Target, an archaeal 6-hydroxymethyl-7,8-dihydropterin pyrophosphokinase: MKGSSISYSEWEKIYKSILADFGFSEEEDVKSAKVLDRILSDKDTEKIITKIGSLIKGKDVIVFGAGDSVCRSITRFRGFVELSTKISADGATSALLEEGIVPDIVVTDLDGDIDDIMLANNMGSIVVLHAHGDNIEKINLLASKFDRVVGTTQTNPSMFRNLLNFGGFTDGDRAVFLARHFKPRRIYLAGFDFDGKIGKYSFTSERKVSLKLKKLEWCRRLLAGIDGLTFL

Starting design, a 75-residue minibinder: MARFRLDHLALQPADVRESEVDATYPFRNSFRNPEGEVEIEGTILRVGDRYYLQVGDRTAALRPRLLPFFREALR

Modelled complex:
């Protein structure tokens, strides 16, 4: 991919391939996005996006995935982690909180530990909340409870007043696409393990392990197309 | 920078009798969030294997998830 933000027309081709690969419904993704867009109508999305941009532009940014290596990376690079802008993908939020660290930005579809995500938000974290066809009930229940929240969709963002689309599919790769959009100095990855195993911070049922592994492979493929990523 | 208030931690209020307290740990700590460096100051009360956070005249149960933020005070 280019060094600039991905356009929806570029993303749409990838999105359609994902839909086909998983048998997901674009119509269901749009339904979820409409619900989220409505709930977020009283948030000042532009102000929150401006704050996200100021946290990222020209800065060293670490994106934390839920892979088992995440805790070792936090410990090994503790000083660098504390000084850098921290973006946690879903379950990686728990790993940072376990180390007494508040993430700056949490990227989530509400599949992780909700109590930890809410705690991070209460302690100051900005939440980037993704709507898709499988989380509409969680969005209805939980989305209104966040402060400092913005919404994302994989569908065409021009259909919505309050939602964005930075590209990406899983919470991990969406967090990397988010970071890239705002032109950081450098993007570092922690807890992105592509060894065919599900990490303890992934918070998944055993009957869905094969689906999670398939999503992990999509994450690897999407990130491989991005130049300038440094794995910690 | 800004003083972090107890209600930002979403903690359950609690009444702790002085006679139940096994130990006290004064603390002054800071952490970074998107607003910058945030200071919090108070006393941690231990009652058995439970911890409570006291800031000013308010006391709340300290969730185990928050203990990592107070490791130095609890040494």
């Amino acid at each position: 991919m280019k060094g600039s933000s991905i356009s929806y027309s570029e993303w749409e081709k990838i999105y359609k391939s994902i839909l086909a690969d998983f048998g997901f419904s674009e119509e269901e993704d749009v339904k979820s996005a409409k619900v989220l867009d409505r709930i977020l109508s009283d948030k000042d999305t532009e102000k929150i996006i401006t704050k996200i941009g100021s946290l990222i532009k020209g800065k060293d940014v670490i994106v934390f995935g839920a892979g088992d290596s995440v805790c070792r990376s936090i410990t090994r690079f503790r000083g660098f982690v504390e000084l850098s802008t921290k973006i946690s993908a879903d379950g990686a939020t728990s790993a940072l909180l376990e180390e007494g660290i508040v993430p700056d930005i949490v990227v989530t579809d509400l599949d992780g530990d909700i109590d930890d995500i809410m705690l991070a938000n209460n302690m100051g974290s900005i939440v980037v909340l993704h709507a898709h066809g499988d989380n509409i009930e969680k969005i209805n229940l939980l989305a209104s409870k966040f402060d400092r929240v913005v919404g994302t969709t994989q569908t065409n963002p021009s259909m919505f007043r309050n939602l964005l689309n930075f590209g990406g599919f899983t919470d991990g790769d969406r967090a990397v696409f988010l970071a890239r959009h705002f032109k950081p100095r450098r993007i570092y990855l922690a807890g992105f393990d592509f060894d065919g195993k599900i990490g303890k911070y992934s918070f998944t049922s055993e009957r869905k392990v094969s689906l999670k592994l398939k999503k992990l492979e999509w994450c690897r493929r999407l990130l491989a197309g991005i130049d300038g990523l440094t794995f910690l | 920078m800004a003083r972090f208030r107890l209600d930002h931690l979403a903690l359950q209020p609690a009444d702790v009798r002085e006679s139940e307290v096994d130990a006290t740990y004064p603390f002054r700590n800071s952490f970074r969030n998107p607003e910058g460096e945030v200071e919090i100051e108070g006393t941690i009360l231990r009652v058995g294997d439970r911890y409570y956070l006291q800031v000013g005249d308010r006391t709340a149960a300290l969730r185990p998830r928050l203990l990592p933020f107070f490791r130095e005070a609890l040494r």

The site on the target was a hydrophobic patch formed by helical residues L97, L119 and M123 and loop residues G100, I101 and V102. Around it lay acidic E98 and D116, polar N122, and basic K51 and R148. The binder met this surface with its first helix, its first strand and nearby loops. None of these binders was made or assayed, so every structure and outcome here is a prediction.

## Variant 1: L66F

L66F came out far behind the starting design in the prediction. In the binder's first helix, L66 had rested against target L119 and M123, and with phenylalanine there was no reliable placement of the binder. The rigid ring was probably a poor fit for the space leucine had occupied.

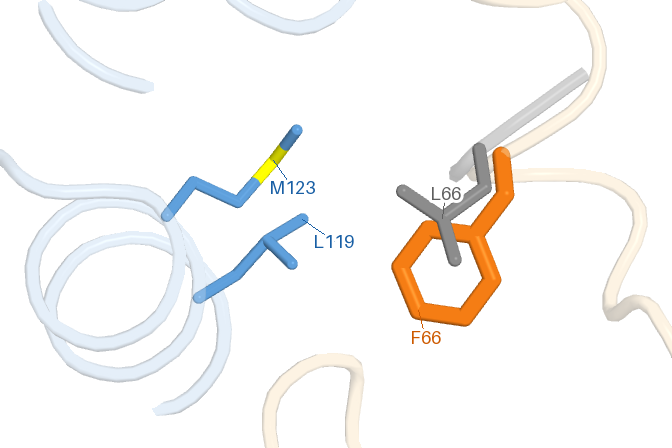
L66F beside target L119 and M123, with the old side chain in gray, the new one in orange and target residues in blue. Dashes in these pictures mark polar contacts in a single prediction; the text follows the consensus of the predictions, so the two can differ.

## Variant 2: F69I

The prediction put F69I far behind the start. Binder F69, on the same helix, had spread across target L97, G100, I101, V102 and M123. Isoleucine left the binding mode uncertain, suggesting that a shorter, branched hydrophobe could not stand in for the broad ring.

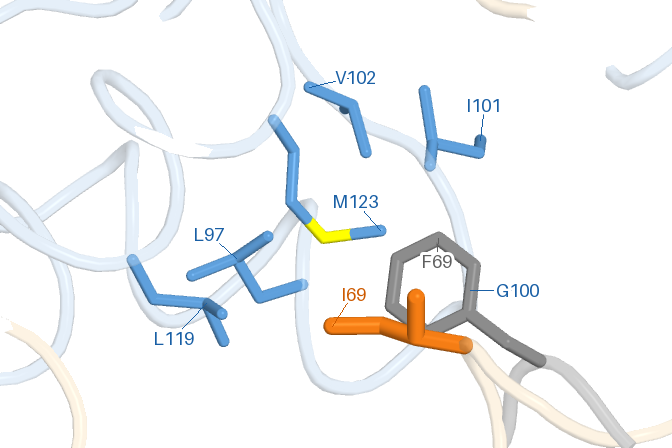
F69I with target L97, G100, I101, V102, L119 and M123.

## Variant 3: F69S

F69S also fell far behind in the prediction, with no dependable model of the complex. Small, polar serine presumably left uncovered the nonpolar surface that phenylalanine had buried around target L97, V102 and M123.

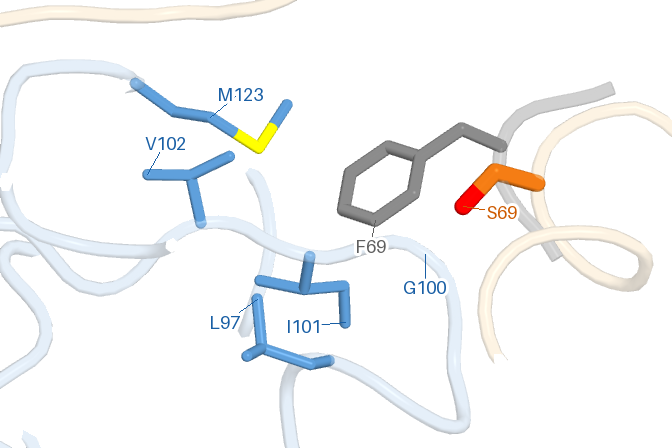
F69S laid onto the earlier design's pose, with target L97, G100, I101, V102 and M123.

## Variant 4: P68M

P68M came out level with the start in the prediction and was not kept. Methionine lay against target E98, as proline had in this helical position. Binder R63 and R65 gained salt bridges to target D116 and D113 respectively, while some packing was lost, including binder L66 against target M123. These changes may have cancelled.

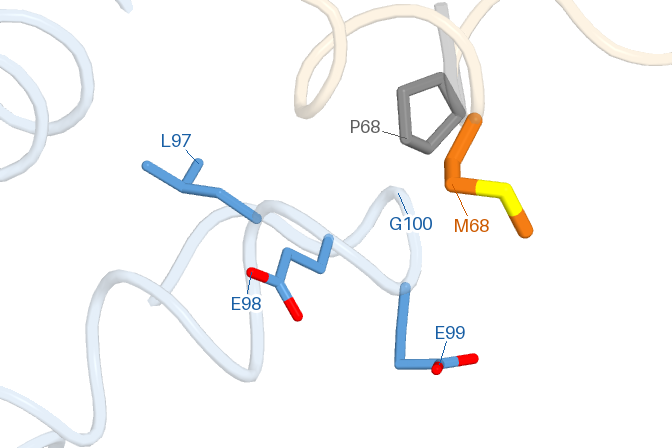
P68M next to target L97, E98, E99 and G100.

## Variant 5: R65Y

With R65Y, the design landed far behind in the prediction. From the binder's helix, R65 had formed salt bridges with target E98 and D116 and leaned on L119. The tyrosine variant could not be placed with confidence, plausibly because a neutral ring cannot pair with those acids as arginine does.

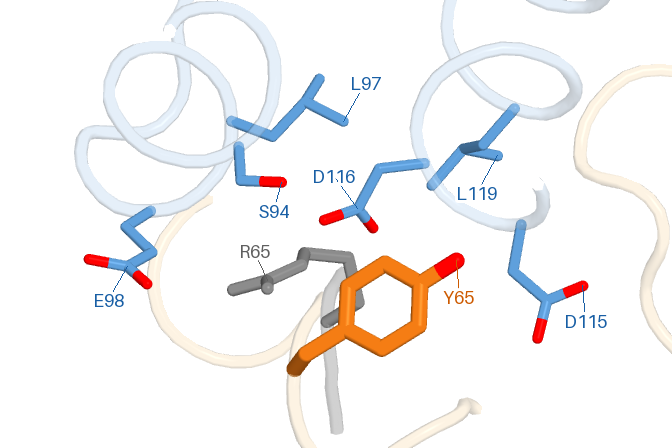
R65Y superposed on the earlier design's pose, among target L97, E98, D116 and L119.

## Variant 6: H8T

H8T made essentially no difference in the prediction, and the start remained the current lead. Binder H8, in a loop, had only grazed target N122 and M123, and threonine still grazed N122. There was apparently little to lose.

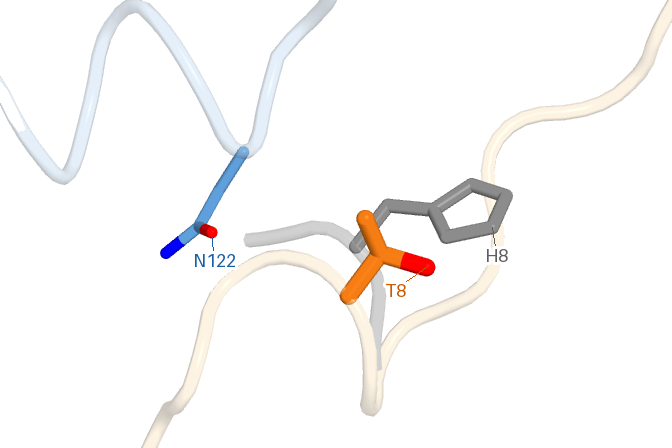
H8T near target N122.

## Variant 7: F69P

F69P finished far behind the start in the prediction, without a convincing docked arrangement. The replacement removed the ring that had covered the target's hydrophobic patch. Proline may also have disturbed the helix, although losing the ring could account for every replacement tried here.

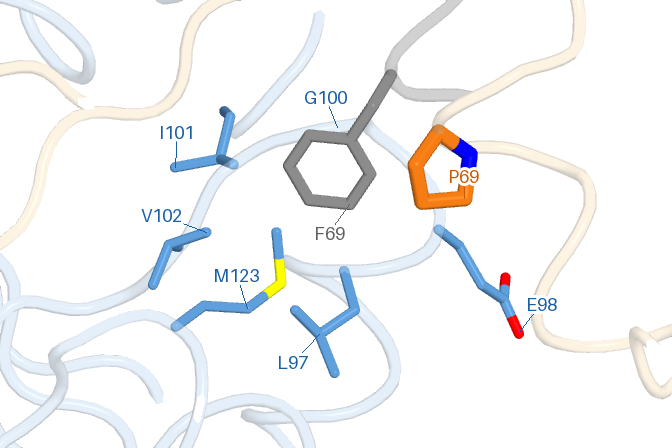
F69P facing target L97, E98, G100, I101, V102 and M123.

## Variant 8: H8R + R32K

Together, H8R + R32K ran about even with the start in the prediction and were set aside. Binder R8 hydrogen-bonded to the backbone of target N122 but approached the like charge of target R148. On the binder's strand, K32 brushed target E82, L83 and V102, remaining as peripheral as R32 had been.

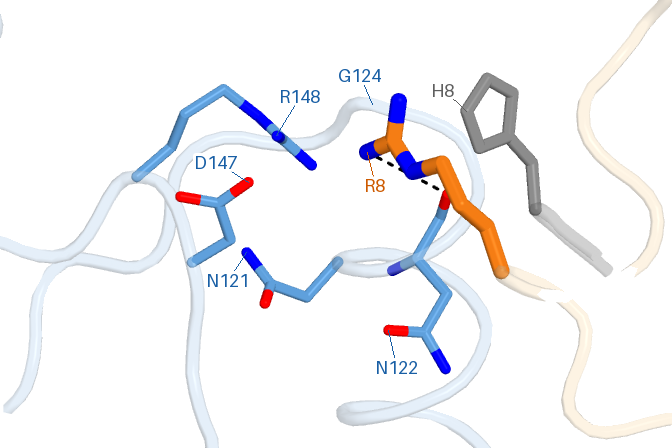
H8R with target N121, N122, G124, D147 and R148.

## Variant 9: H8R

H8R alone came out ahead in the prediction and became the current lead. The contacts did not explain this: histidine's faint touch on target N122 and M123 gave way to a positive charge near target R148, ordinarily a liability. The comparison with the previous variant suggested that R32K had offset the benefit.

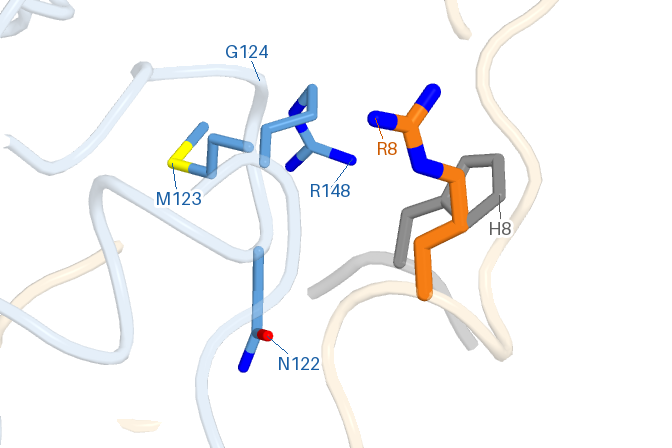
H8R alongside target N122, M123, G124 and R148.

## Variant 10: R65V

R65V fell behind the current lead in the prediction. Valine still touched target L119 but gave up the contact with L97 and the salt bridges to E98 and D116. As with tyrosine, the likely cost was removing a long, positive side chain from an acidic edge.

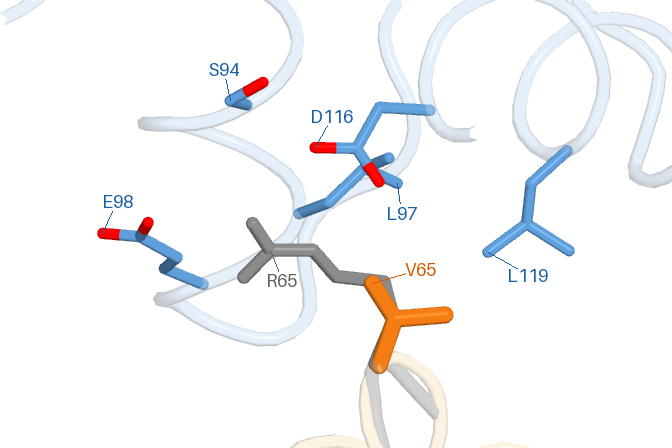
R65V amid target S94, L97, E98, D116 and L119.

## Variant 11: F31W

The prediction placed F31W behind the current lead. From the binder's first strand, F31 had sat against target V102 and M123, whereas tryptophan found no lasting contact in this variant. Binder P34 picked up target I126, and binder E35 formed a salt bridge with target R148, but these apparently did not compensate.

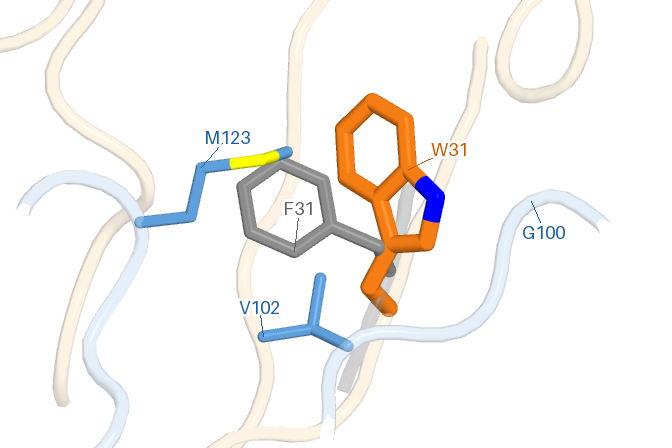
F31W near target G100, V102 and M123.

## Variant 12: R8E

Reversing the charge with R8E left the design behind in the prediction, so arginine stayed. Glutamate might have been expected to pair with target R148, yet it merely skimmed target N122. Simple charge matching did not account for the preference in this loop.

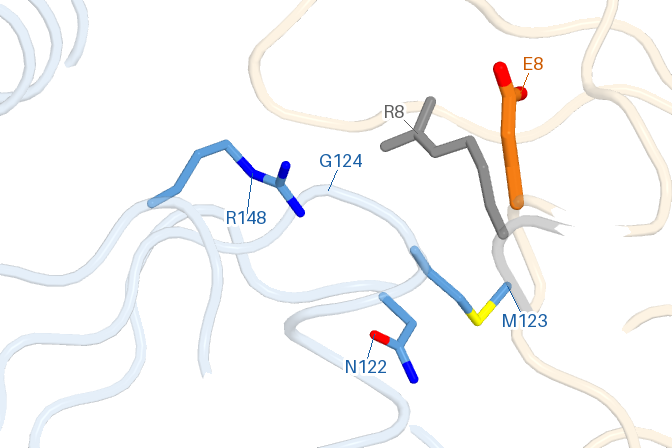
R8E with target N122, M123, G124 and R148.

## Variant 13: F31W + L66M

F31W + L66M moved ahead in the prediction, and both replacements joined H8R in the current lead. Binder W31 now settled against target V102 and M123, while M66 held target L119 without leucine's contact to M123. Binder L9 also lost its packing on target M123, and binder E35 gained a salt bridge to target R148.

Because F31W alone had fallen behind the same lead, L66M made the difference in this pairing, perhaps because flexible methionine left room for the larger ring around target M123. Whether it would help alone was not tested.

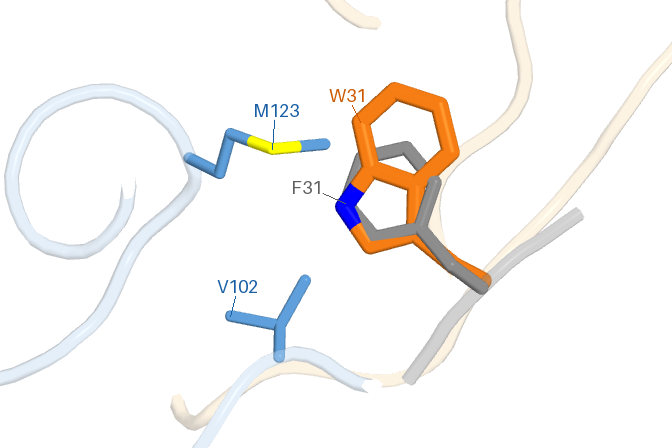
F31W beside target V102 and M123.

## Variant 14: E35Y + P68K

E35Y + P68K came out far behind the current lead in the prediction. In the binder's loop, Y35 traded the salt bridge with target R148 for packing against K51, I126 and R148. Binder K68 kept contact with target E98 and hydrogen-bonded to its backbone, but binder R65 slipped off target L97 and L119. Those losses may have outweighed the gains, and neither replacement could be singled out.

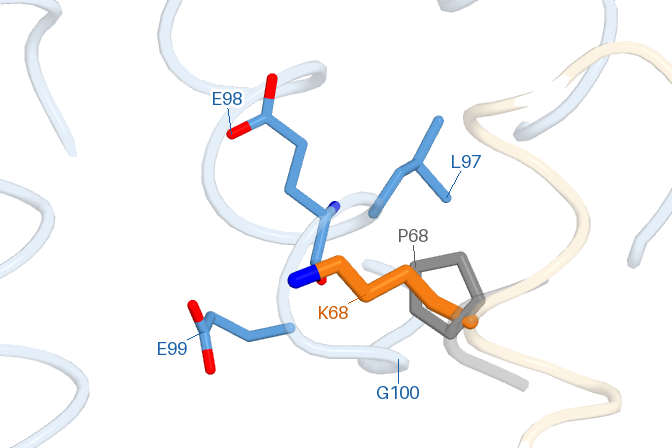
P68K by target L97, E98, E99 and G100.

## Variant 15: A10G

A10G ended up behind in the prediction. Alanine and glycine alike made only glancing contact with target N122, and binder R8 even gained a backbone hydrogen bond to target N122 and a salt bridge to D147. The contacts did not explain the setback, though glycine may have loosened the loop.

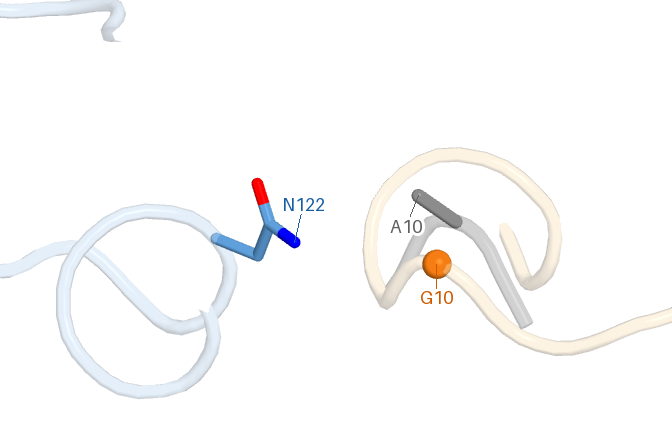
A10G next to target N122.

## Variant 16: F4Q

F4Q dropped far behind the current lead in the prediction. Binder F4 had reached from a loop onto target M123, while glutamine made no persistent contact, and binder R8 no longer sat near target R148. The ring probably helped bury that methionine and may also have steadied its own loop.

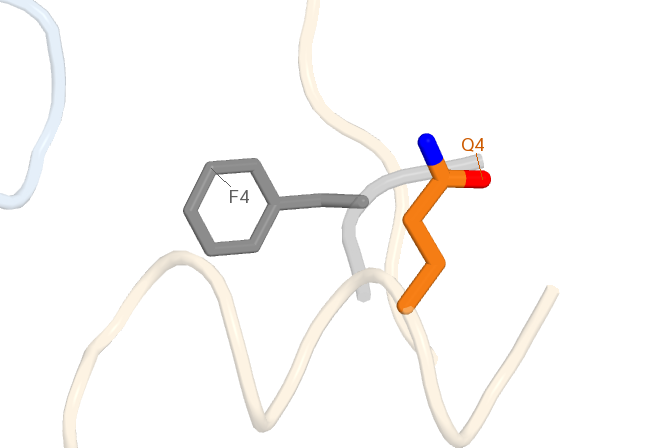
F4Q with the old binder laid onto the new pose and no target residue close enough to draw.

## Variant 17: N29V

N29V came out far ahead in the prediction and was carried into the current lead. Neither side chain had a stable contact with the target. Binder P34 lost target S125, and the salt bridge from binder E35 to target R148 disappeared, so the interface offered no explanation. Valine favors β-strands much more than asparagine does, and it may have stabilized the strand that presents binder W31.

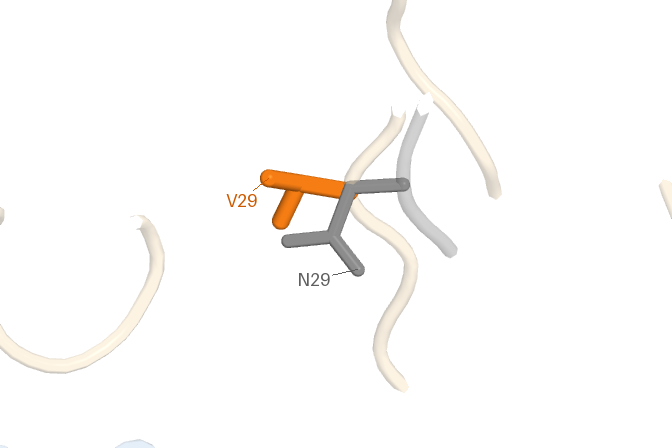
N29V, with no target residue near enough to be shown.

## Variant 18: A10Q

The prediction had A10Q roughly level with the current lead, and alanine was retained. Glutamine turned a light touch on target N122 into firmer packing. Any gain may have been offset by the cost of ordering a flexible, polar side chain.

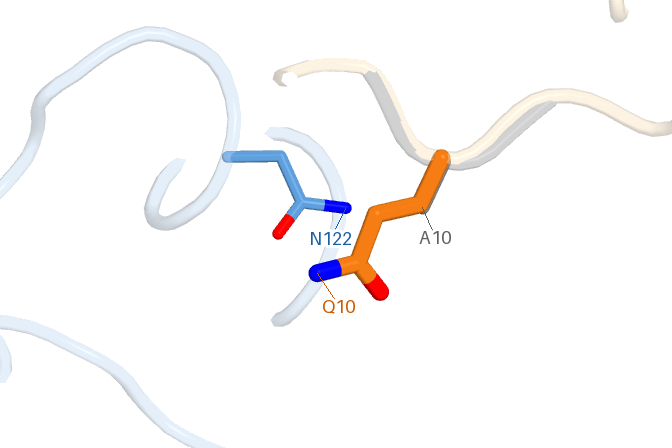
A10Q beside target N122.

## The resulting design

The best design overall carried H8R + N29V + F31W + L66M and came out far ahead of the start in the prediction, with a confidently modelled interface.

Its sequence: MARFRLDRLALQPADVRESEVDATYPFRVSWRNPEGEVEIEGTILRVGDRYYLQVGDRTAALRPRMLPFFREALR

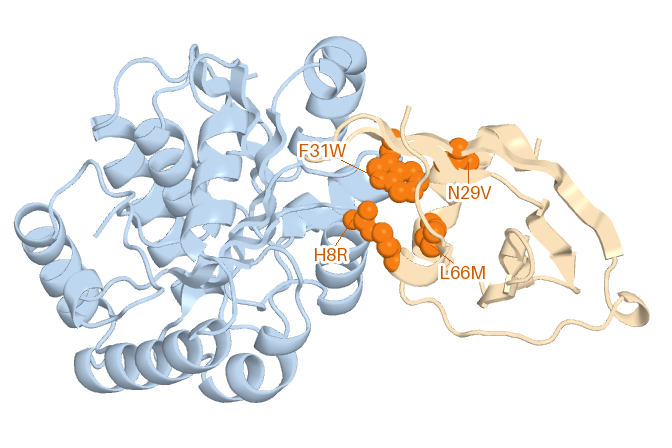
The whole final complex, with the target in pale blue, the binder in pale orange and the side chains that differ from the start as orange spheres.

## What this target wants

The predictions favored closely fitted hydrophobic side chains around target V102, L119 and M123. Binder position 69 called for phenylalanine over isoleucine, serine or proline, and position 4 for phenylalanine over glutamine. At binder position 66, leucine or methionine was accommodated and phenylalanine was not. Tryptophan at 31 was favored only alongside methionine at 66, so those positions are best considered together.

At the acidic edge formed by target E98 and D116, the models preferred binder R65 to either neutral replacement. The target's backbone supplied further hydrogen bonds in the final model, from M123 to binder W31 and N33, and from D115 to binder R63. Binder P34 lay against target L55, D104, G124 and I126, though its contribution was never tested.

Away from the patch, the predictions favored strand-forming valine at binder position 29 and arginine at 8, for reasons the contacts did not reveal. They argued against glutamate at 8, glycine at 10 and the pair E35Y + P68K. Extra contacts at the rim were a poor guide to predicted binding, which appeared to depend more on preserving the central packing and supporting the binder's own fold.